Target: Thioesterase domain-containing protein from a Deltaproteobacteria bacterium (possibly a single domain of it).

Target sequence: MGIPHTPPARFEVEEDGAVVLPMDHPLAHDGVYLSCALVELAAQLAGRALGSSTVARAGVLVEVRELRLAARAVAGGTRLLPELVIERAAPPLPRVFVRLPGVLEARLTLKVAG

Starting minibinder: MSFLDLLRQLEKIAEAFGSSELRFNVPKDADIDLDGLDKAKKKQTIQLSENTTAEIEQTDDGYDIIIKIKN

Structure prediction before any mutation:
Amino acid sequence: MGIPHTPPARFEVEEDGAVVLPMDHPLAHDGVYLSCALVELAAQLAGRALGSSTVARAGVLVEVRELRLAARAVAGGTRLLPELVIERAAPPLPRVFVRLPGVLEARLTLKVAG
Amino acid sequence: MSFLDLLRQLEKIAEAFGSSELRFNVPKDADIDLDGLDKAKKKQTIQLSENTTAEIEQTDDGYDIIIKIKN
Repeated sequence: MGIPHTPPARFEVEEDGAVVLPMDHPLAHDGVYLSCALVELAAQLAGRALGSSTVARAGVLVEVRELRLAARAVAGGTRLLPELVIERAAPPLPRVFVRLPGVLEARLTLKVAG
Repeated sequence: MSFLDLLRQLEKIAEAFGSSELRFNVPKDADIDLDGLDKAKKKQTIQLSENTTAEIEQTDDGYDIIIKIKN
């Protein structure tokens, strides 16, 4: 009945938590990411941090507060070391602060299935 | 980037997560160009596409934005 939606293409997270922005990711345009587009990366990291052990059960992003952009755009190939603080872990509306140094920071609220 | 460009990117984010409504707060001193925004209005609605609107409210601390997508 409902139309399925496709989750955004995943970013690969290295063992130390770093993310190297792929040159050919769907969010990239000519190898460049608009910084605000990387809210998608922030949301994926927040879902991962909340223990969404199955990729298919990533939470739905419902609110982004205090969004601050550190730059307009970021080149593909850039290595980011994200900083995350889980401010509220409990369902149904966990909240995570995410800082992508040199890119953005924001507080994200996700809606997760109980 | 201009404020309209920001709104269009926020629309893409809402679409990617399947959200019919996504709320954003942007602090006033965020480094965002307000070109295209009527600063005299406390509340305004911008039609971003056939199925998407942005409702924008100026607050003391910045802007509250609601992206709404119709199916």

All structures and effects on binding described here come from computational prediction, not from experiment.

## Mutant 1

F17H+F24L is expected to be a stronger binder than the starting design and becomes the template. In the binder's first helix, Phe17 lies against target Pro8, Glu40, Ala43 and Leu61. His17 keeps the Leu61 contact and hydrogen-bonds to Glu40 and the Leu61 backbone, plausibly suiting this partly polar site. On the binder's first strand, Leu24 touches target Leu67 as well as Val64. Either substitution could account for the gain.

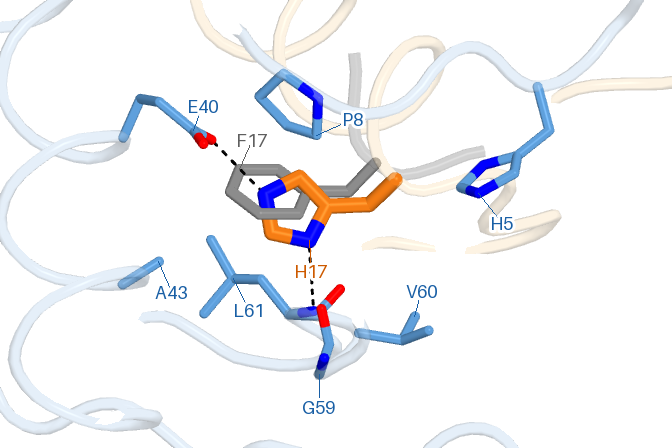
F17H near target Glu40 and Leu61, with the old side chain gray, the new one orange and target residues blue. The close-ups each come from a single predicted structure, whose polar contacts are dashed; the text follows the consensus of the predictions, so the two can differ.

## Mutant 2

H17F+D29A scores far below the template. Phenylalanine at binder position 17 gives up the histidine's hydrogen bonds, while the binder's loop residue Asp29 loses its salt bridge to target Arg68 on becoming alanine. Both losses may matter.

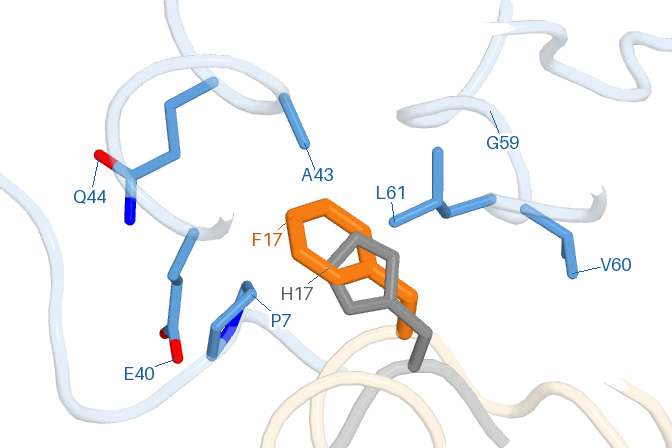
H17F beside target Glu40, Ala43 and Leu61.

## Mutant 3

With A30S+Q58A, the modelled interface improves, and both substitutions are kept. In the binder loop, Ser30 hydrogen-bonds to the backbone of target Leu67, where alanine made no lasting contact, and nearby Ile32 now meets target Leu69. Position 58, on the binder's third strand, has no stable contact before or after, so the loop is the likelier source of the gain.

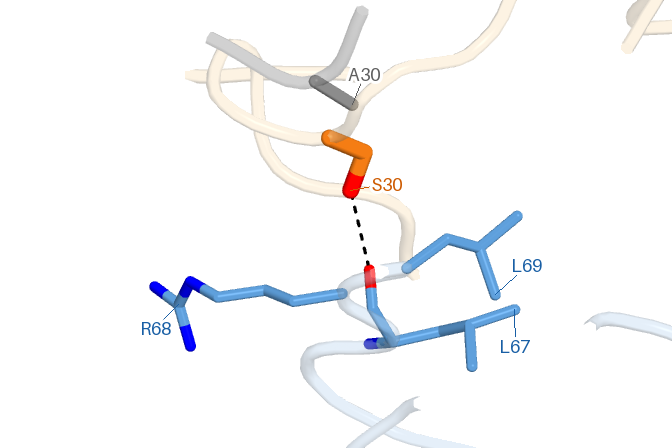
A30S with target Leu67, Arg68 and Leu69.

## Mutant 4

H17V+N25Q is predicted to bind much more weakly than the template. Binder Val17 cannot replace the histidine's hydrogen bonds and only grazes the target. On the binder strand, Gln25 keeps backbone pairing with target Val64 and Glu66 and touches Arg65, but loses the pairing with Leu67.

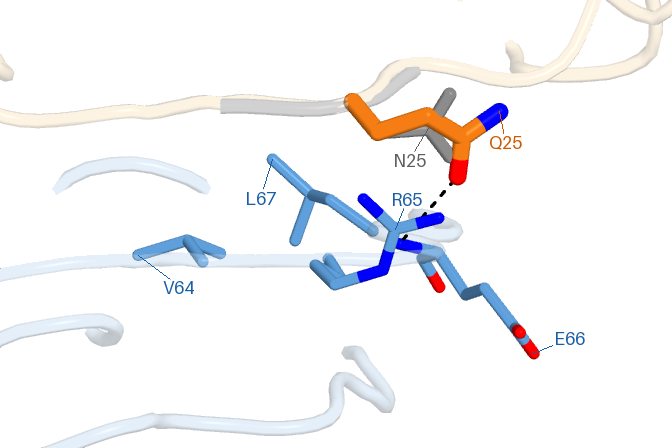
N25Q along target Val64 to Leu67.

## Mutant 5

N25S scores above the template and replaces it. Like asparagine, binder Ser25 pairs with the backbone of target Val64, Glu66 and Leu67, and binder Met1 gains a contact with target Leu34. A smaller side chain may sit more easily between the paired strands, though the unchanged contacts at position 25 do not explain the gain.

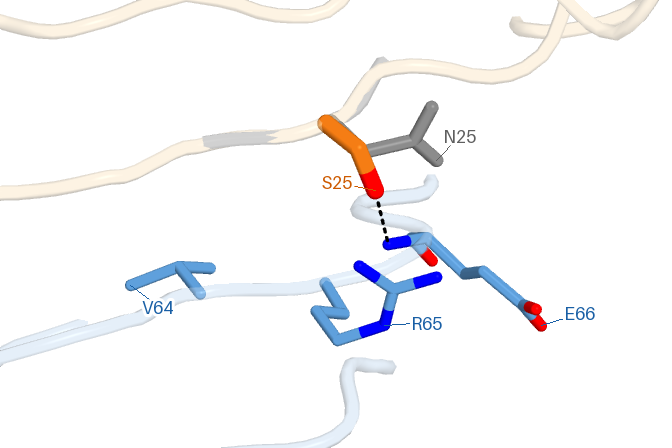
N25S next to target Val64, Arg65 and Glu66.

## Mutant 6

The modelled interface deteriorates sharply with M1Y+Q9L. Binder Tyr1 touches the same target residues as methionine (Leu34, Cys36, Leu69 and Arg72), and Leu9 in the helix keeps glutamine's contacts with target Cys36 and Ala37. Binder Leu6 loses touch with target Leu67, but the contacts offer little to explain so large a drop.

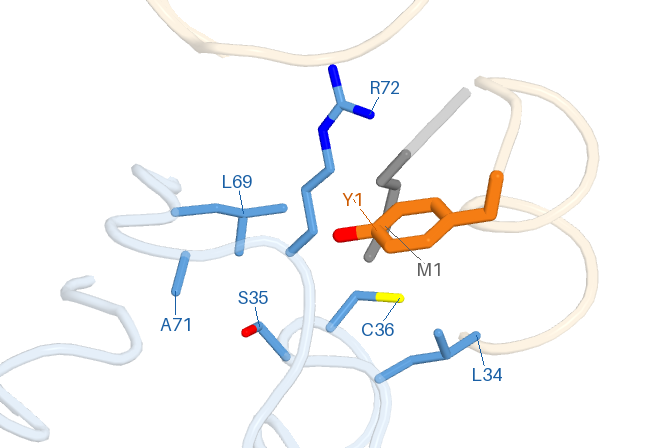
M1Y among target Leu34, Cys36, Leu69 and Arg72.

## Mutant 7

A16G+H17M is expected to be a weaker binder than the template. Binder Met17 rests against target Ala43 and Leu61 without the histidine's hydrogen bonds. Gly16 gives up alanine's contact with target Pro8 and may also loosen the binder helix, since glycine favors flexibility.

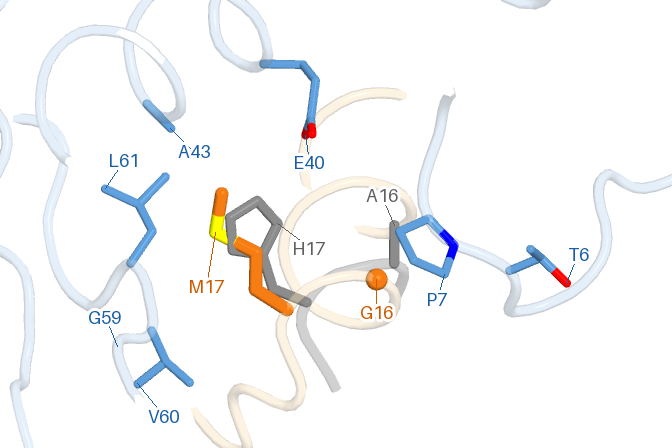
H17M and A16G near target Pro7, Glu40, Ala43 and Leu61.

## Mutant 8

L6E+S19A falls far below the template in score. Glu6 in the binder helix forms a salt bridge with target Arg72 but loses leucine's contact with Leu67, and binder Met1 comes away from target Cys36, Leu69 and Arg72. A charge may disrupt this largely nonpolar cluster. In the binder loop, Ala19 also lacks serine's hydrogen bond to the target Leu61 backbone.

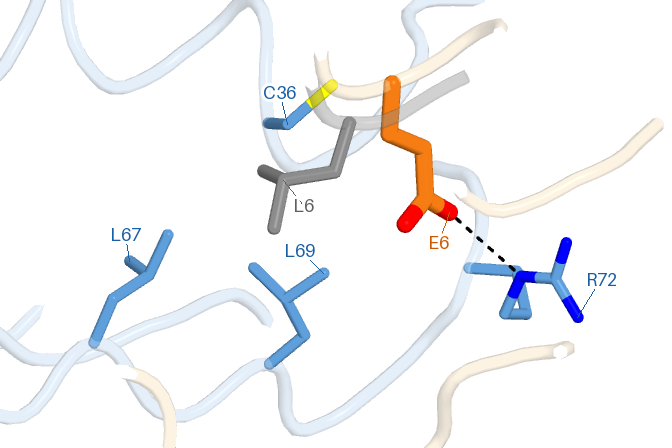
L6E with target Cys36, Leu67, Leu69 and Arg72.

## Mutant 9

I13V alone is predicted to bind far more weakly. Binder Ile13 spans Val39 and Glu40 on the target helix, whereas valine, one carbon shorter, reaches only Glu40. Binder His17 also loses its hydrogen bond to the target Leu61 backbone, suggesting that isoleucine both fills space and helps seat the binder helix.

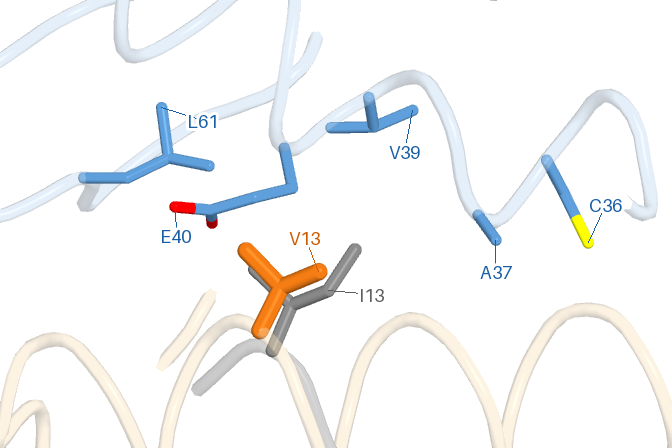
I13V facing target Val39 and Glu40.

## Mutant 10

H17K scores below the template. Binder Lys17 forms a salt bridge with target Glu40 and still touches Leu61, but hydrogen-bonds to the backbone of Ala56 instead of Leu61. Binder Ala16 also loses target Pro8. Complementary charge is apparently no substitute for the way histidine links Glu40 to the Leu61 backbone.

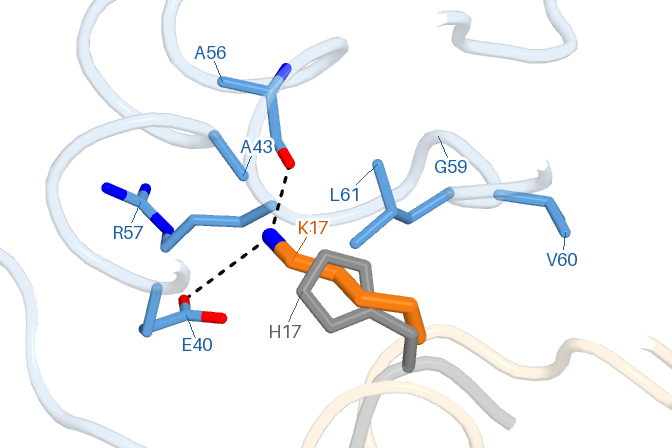
H17K among target Glu40, Ala56 and Leu61.

## Mutant 11

L10M+D31N is predicted to bind more tightly and is the new template. The longer Met10 in the binder helix reaches target Cys36 as well as Val39. In the binder loop, Asp31 only brushes target Leu69, while Asn31 lies against it and hydrogen-bonds to its backbone. Binder Ser30 now pairs with that backbone too. Helix and loop may both contribute.

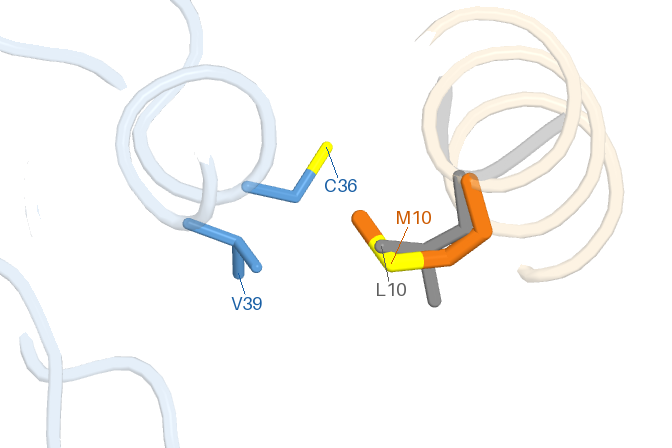
L10M against target Cys36 and Val39.

## Mutant 12

For D5F+S25L, the modelled interface deteriorates. Binder helix position 5 hardly reaches target Cys36 with either side chain. Leu25 on the binder strand adds a contact with target Glu63 but, like glutamine earlier, loses backbone pairing with Leu67. This fits the idea that longer or bulkier side chains disturb the strand pairing.

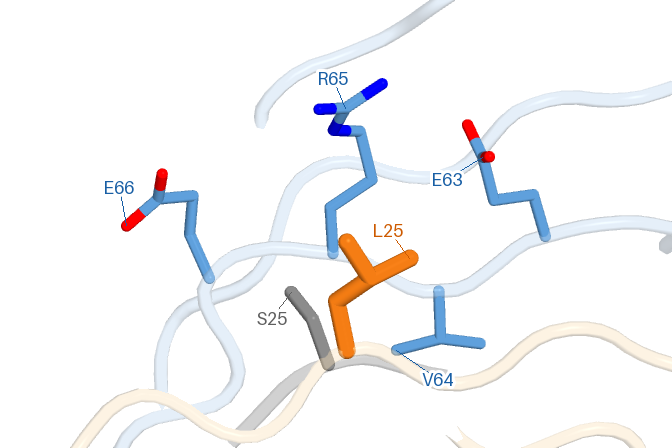
S25L along target Glu63 to Glu66.

## Mutant 13

M1Q+L22S is expected to be a weaker binder. Binder Gln1 gains a hydrogen bond to the target Cys36 backbone and a contact with Arg72, but leaves Leu34. On the binder strand, Leu22 covers target Leu61, Val62 and Glu63, whereas serine only skims Val62. Binder Met10 also shifts from target Cys36 and Val39 to Val64. Lost nonpolar contact probably outweighs the new bond.

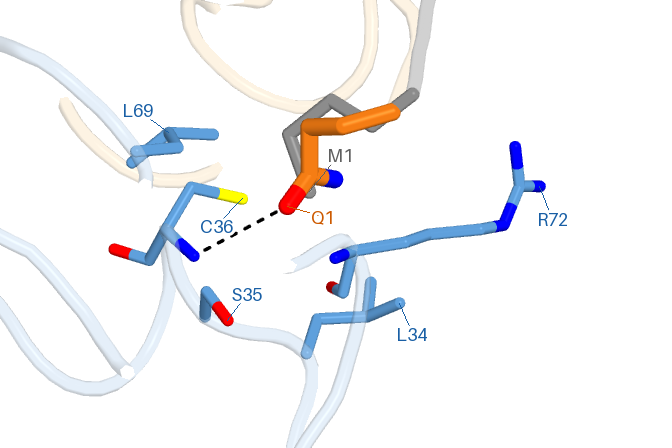
M1Q near target Leu34, Cys36, Leu69 and Arg72.

## Mutant 14

A16I scores about level with the template, which stays as it is. Isoleucine on the binder helix touches target Pro8 just as alanine does, so the extra bulk seems tolerated without adding much.

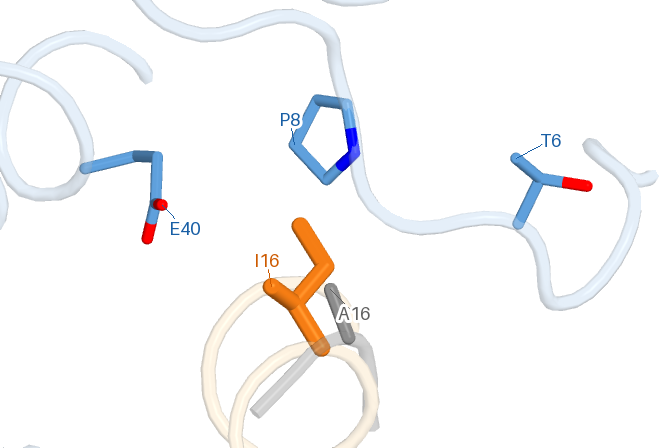
A16I with target Thr6, Pro8 and Glu40.

## Mutant 15

M10N+A16E is predicted to bind far more weakly than the template. Polar Asn10 in the binder gives up methionine's close contact with target Cys36 and Val39. Binder Glu16 loses target Pro8 and puts a negative charge near target Glu40, where repulsion is likely. Either could drive the drop.

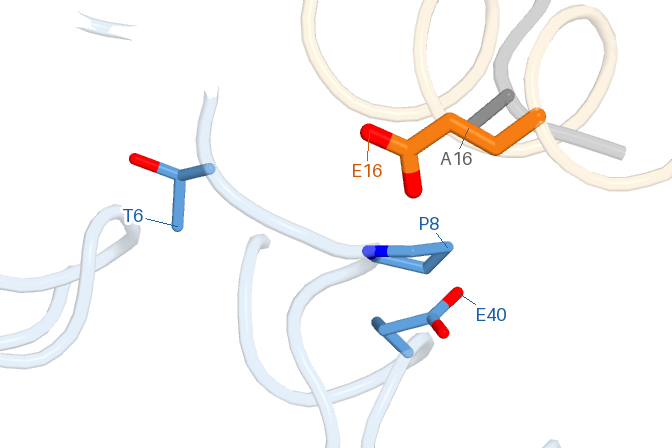
A16E with target Thr6, Pro8 and Glu40.

## Mutant 16

Q9S+A16I+S19V+S30A scores above the template, and all four substitutions are carried forward. In the binder helix, Ser9 keeps target Cys36 but not Ala37, and Ile16 now touches Glu40 as well as Pro8. Binder Val19 trades serine's hydrogen bond to the target Leu61 backbone for nonpolar contact with Val60. Binder Ala30 retains the pairing with target Leu69, which needs no side chain. A16I alone made little difference, so the gain presumably comes from the others or from the combination.

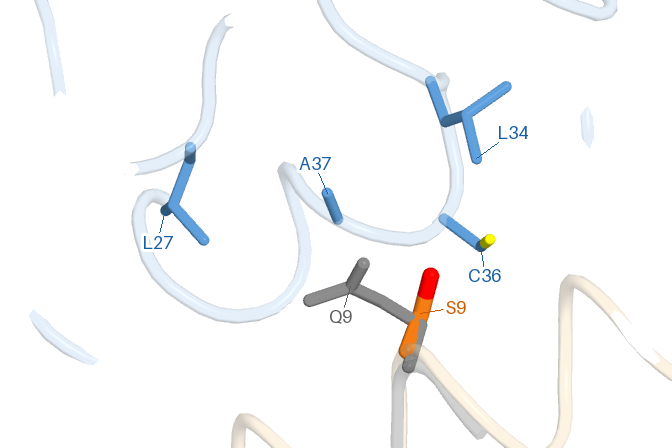
Q9S near target Leu34, Cys36 and Ala37.

## Mutant 17

R23K leaves the modelled interface essentially unchanged and is not kept. On the binder strand, both residues pair with the backbone of target Val62 and Val64 and lie against Glu63. Lysine also preserves the positive charge, which fits the even result.

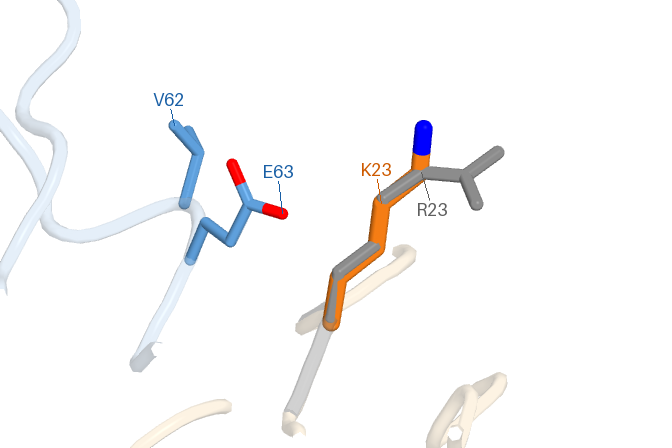
R23K beside target Val62 and Glu63.

## Mutant 18

H17L+N31M is expected to be a much weaker binder. Binder Leu17 still touches target Leu61 but loses the hydrogen bonds to its backbone and to Glu40. Binder Met31 spreads across target Leu69, Ala70 and Ala71 at the cost of asparagine's hydrogen bond to the Leu69 backbone. The added nonpolar contact apparently cannot offset these losses.

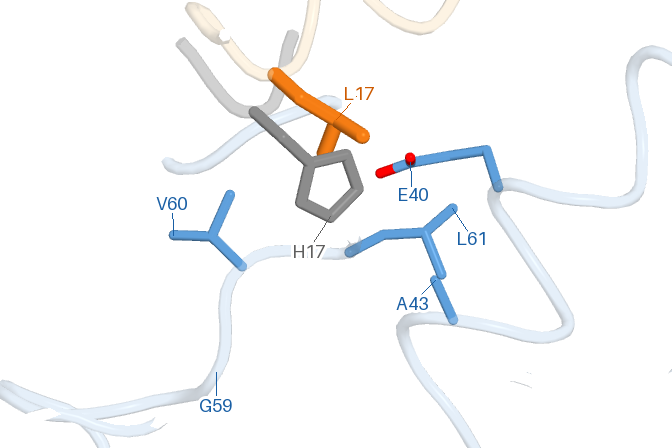
H17L among target Glu40, Val60 and Leu61.

## What the target wants

The best design is mutant 16, which scores far above the start and has a confidently predicted interface. It carries Q9S+L10M+A16I+F17H+S19V+F24L+N25S+D31N+Q58A.

Final sequence: MSFLDLLRSMEKIAEIHGVSELRLSVPKDANIDLDGLDKAKKKQTIQLSENTTAEIEATDDGYDIIIKIKN

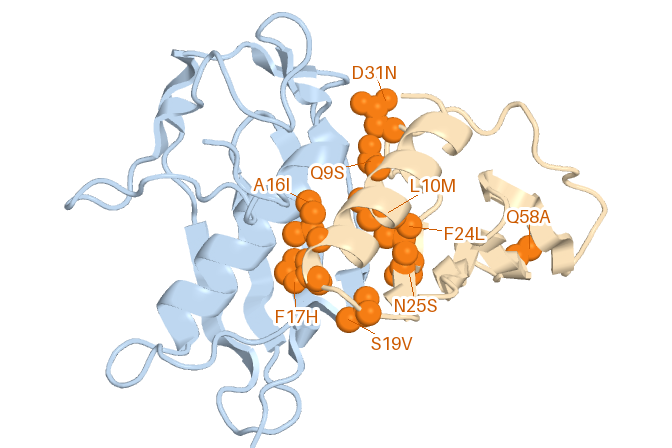
The whole final complex, with the target pale blue, the binder pale orange and side chains that differ from the start as orange spheres.

The predictions favor a binder that lays a helix over target Cys36, Val39 and Glu40 and pairs a strand and loop with the target backbone from Val62 to Leu69. On the helix, the clearest preferences are isoleucine over valine at binder position 13 and histidine over lysine at 17, where it links target Glu40 and the Leu61 backbone. Every mutant that replaces this histidine scores lower.

Along the binder strand, serine is favored at 25, and arginine and lysine serve equally at 23. Other preferences rest on combined substitutions and are less certain. They point to nonpolar binder residues at Met1, Leu6 and Met10 around target Cys36, and at Val19, Leu22 and Leu24 along target Val60 to Leu67. In the binder loop, they point to Asp29 opposite target Arg68 and Asn31 at the Leu69 backbone.

The predictions argue against shortening binder Ile13 or replacing His17 and, more tentatively, against bulk at 25, polar side chains at 6, 10 or 22, and an acidic residue at 16 beside target Glu40.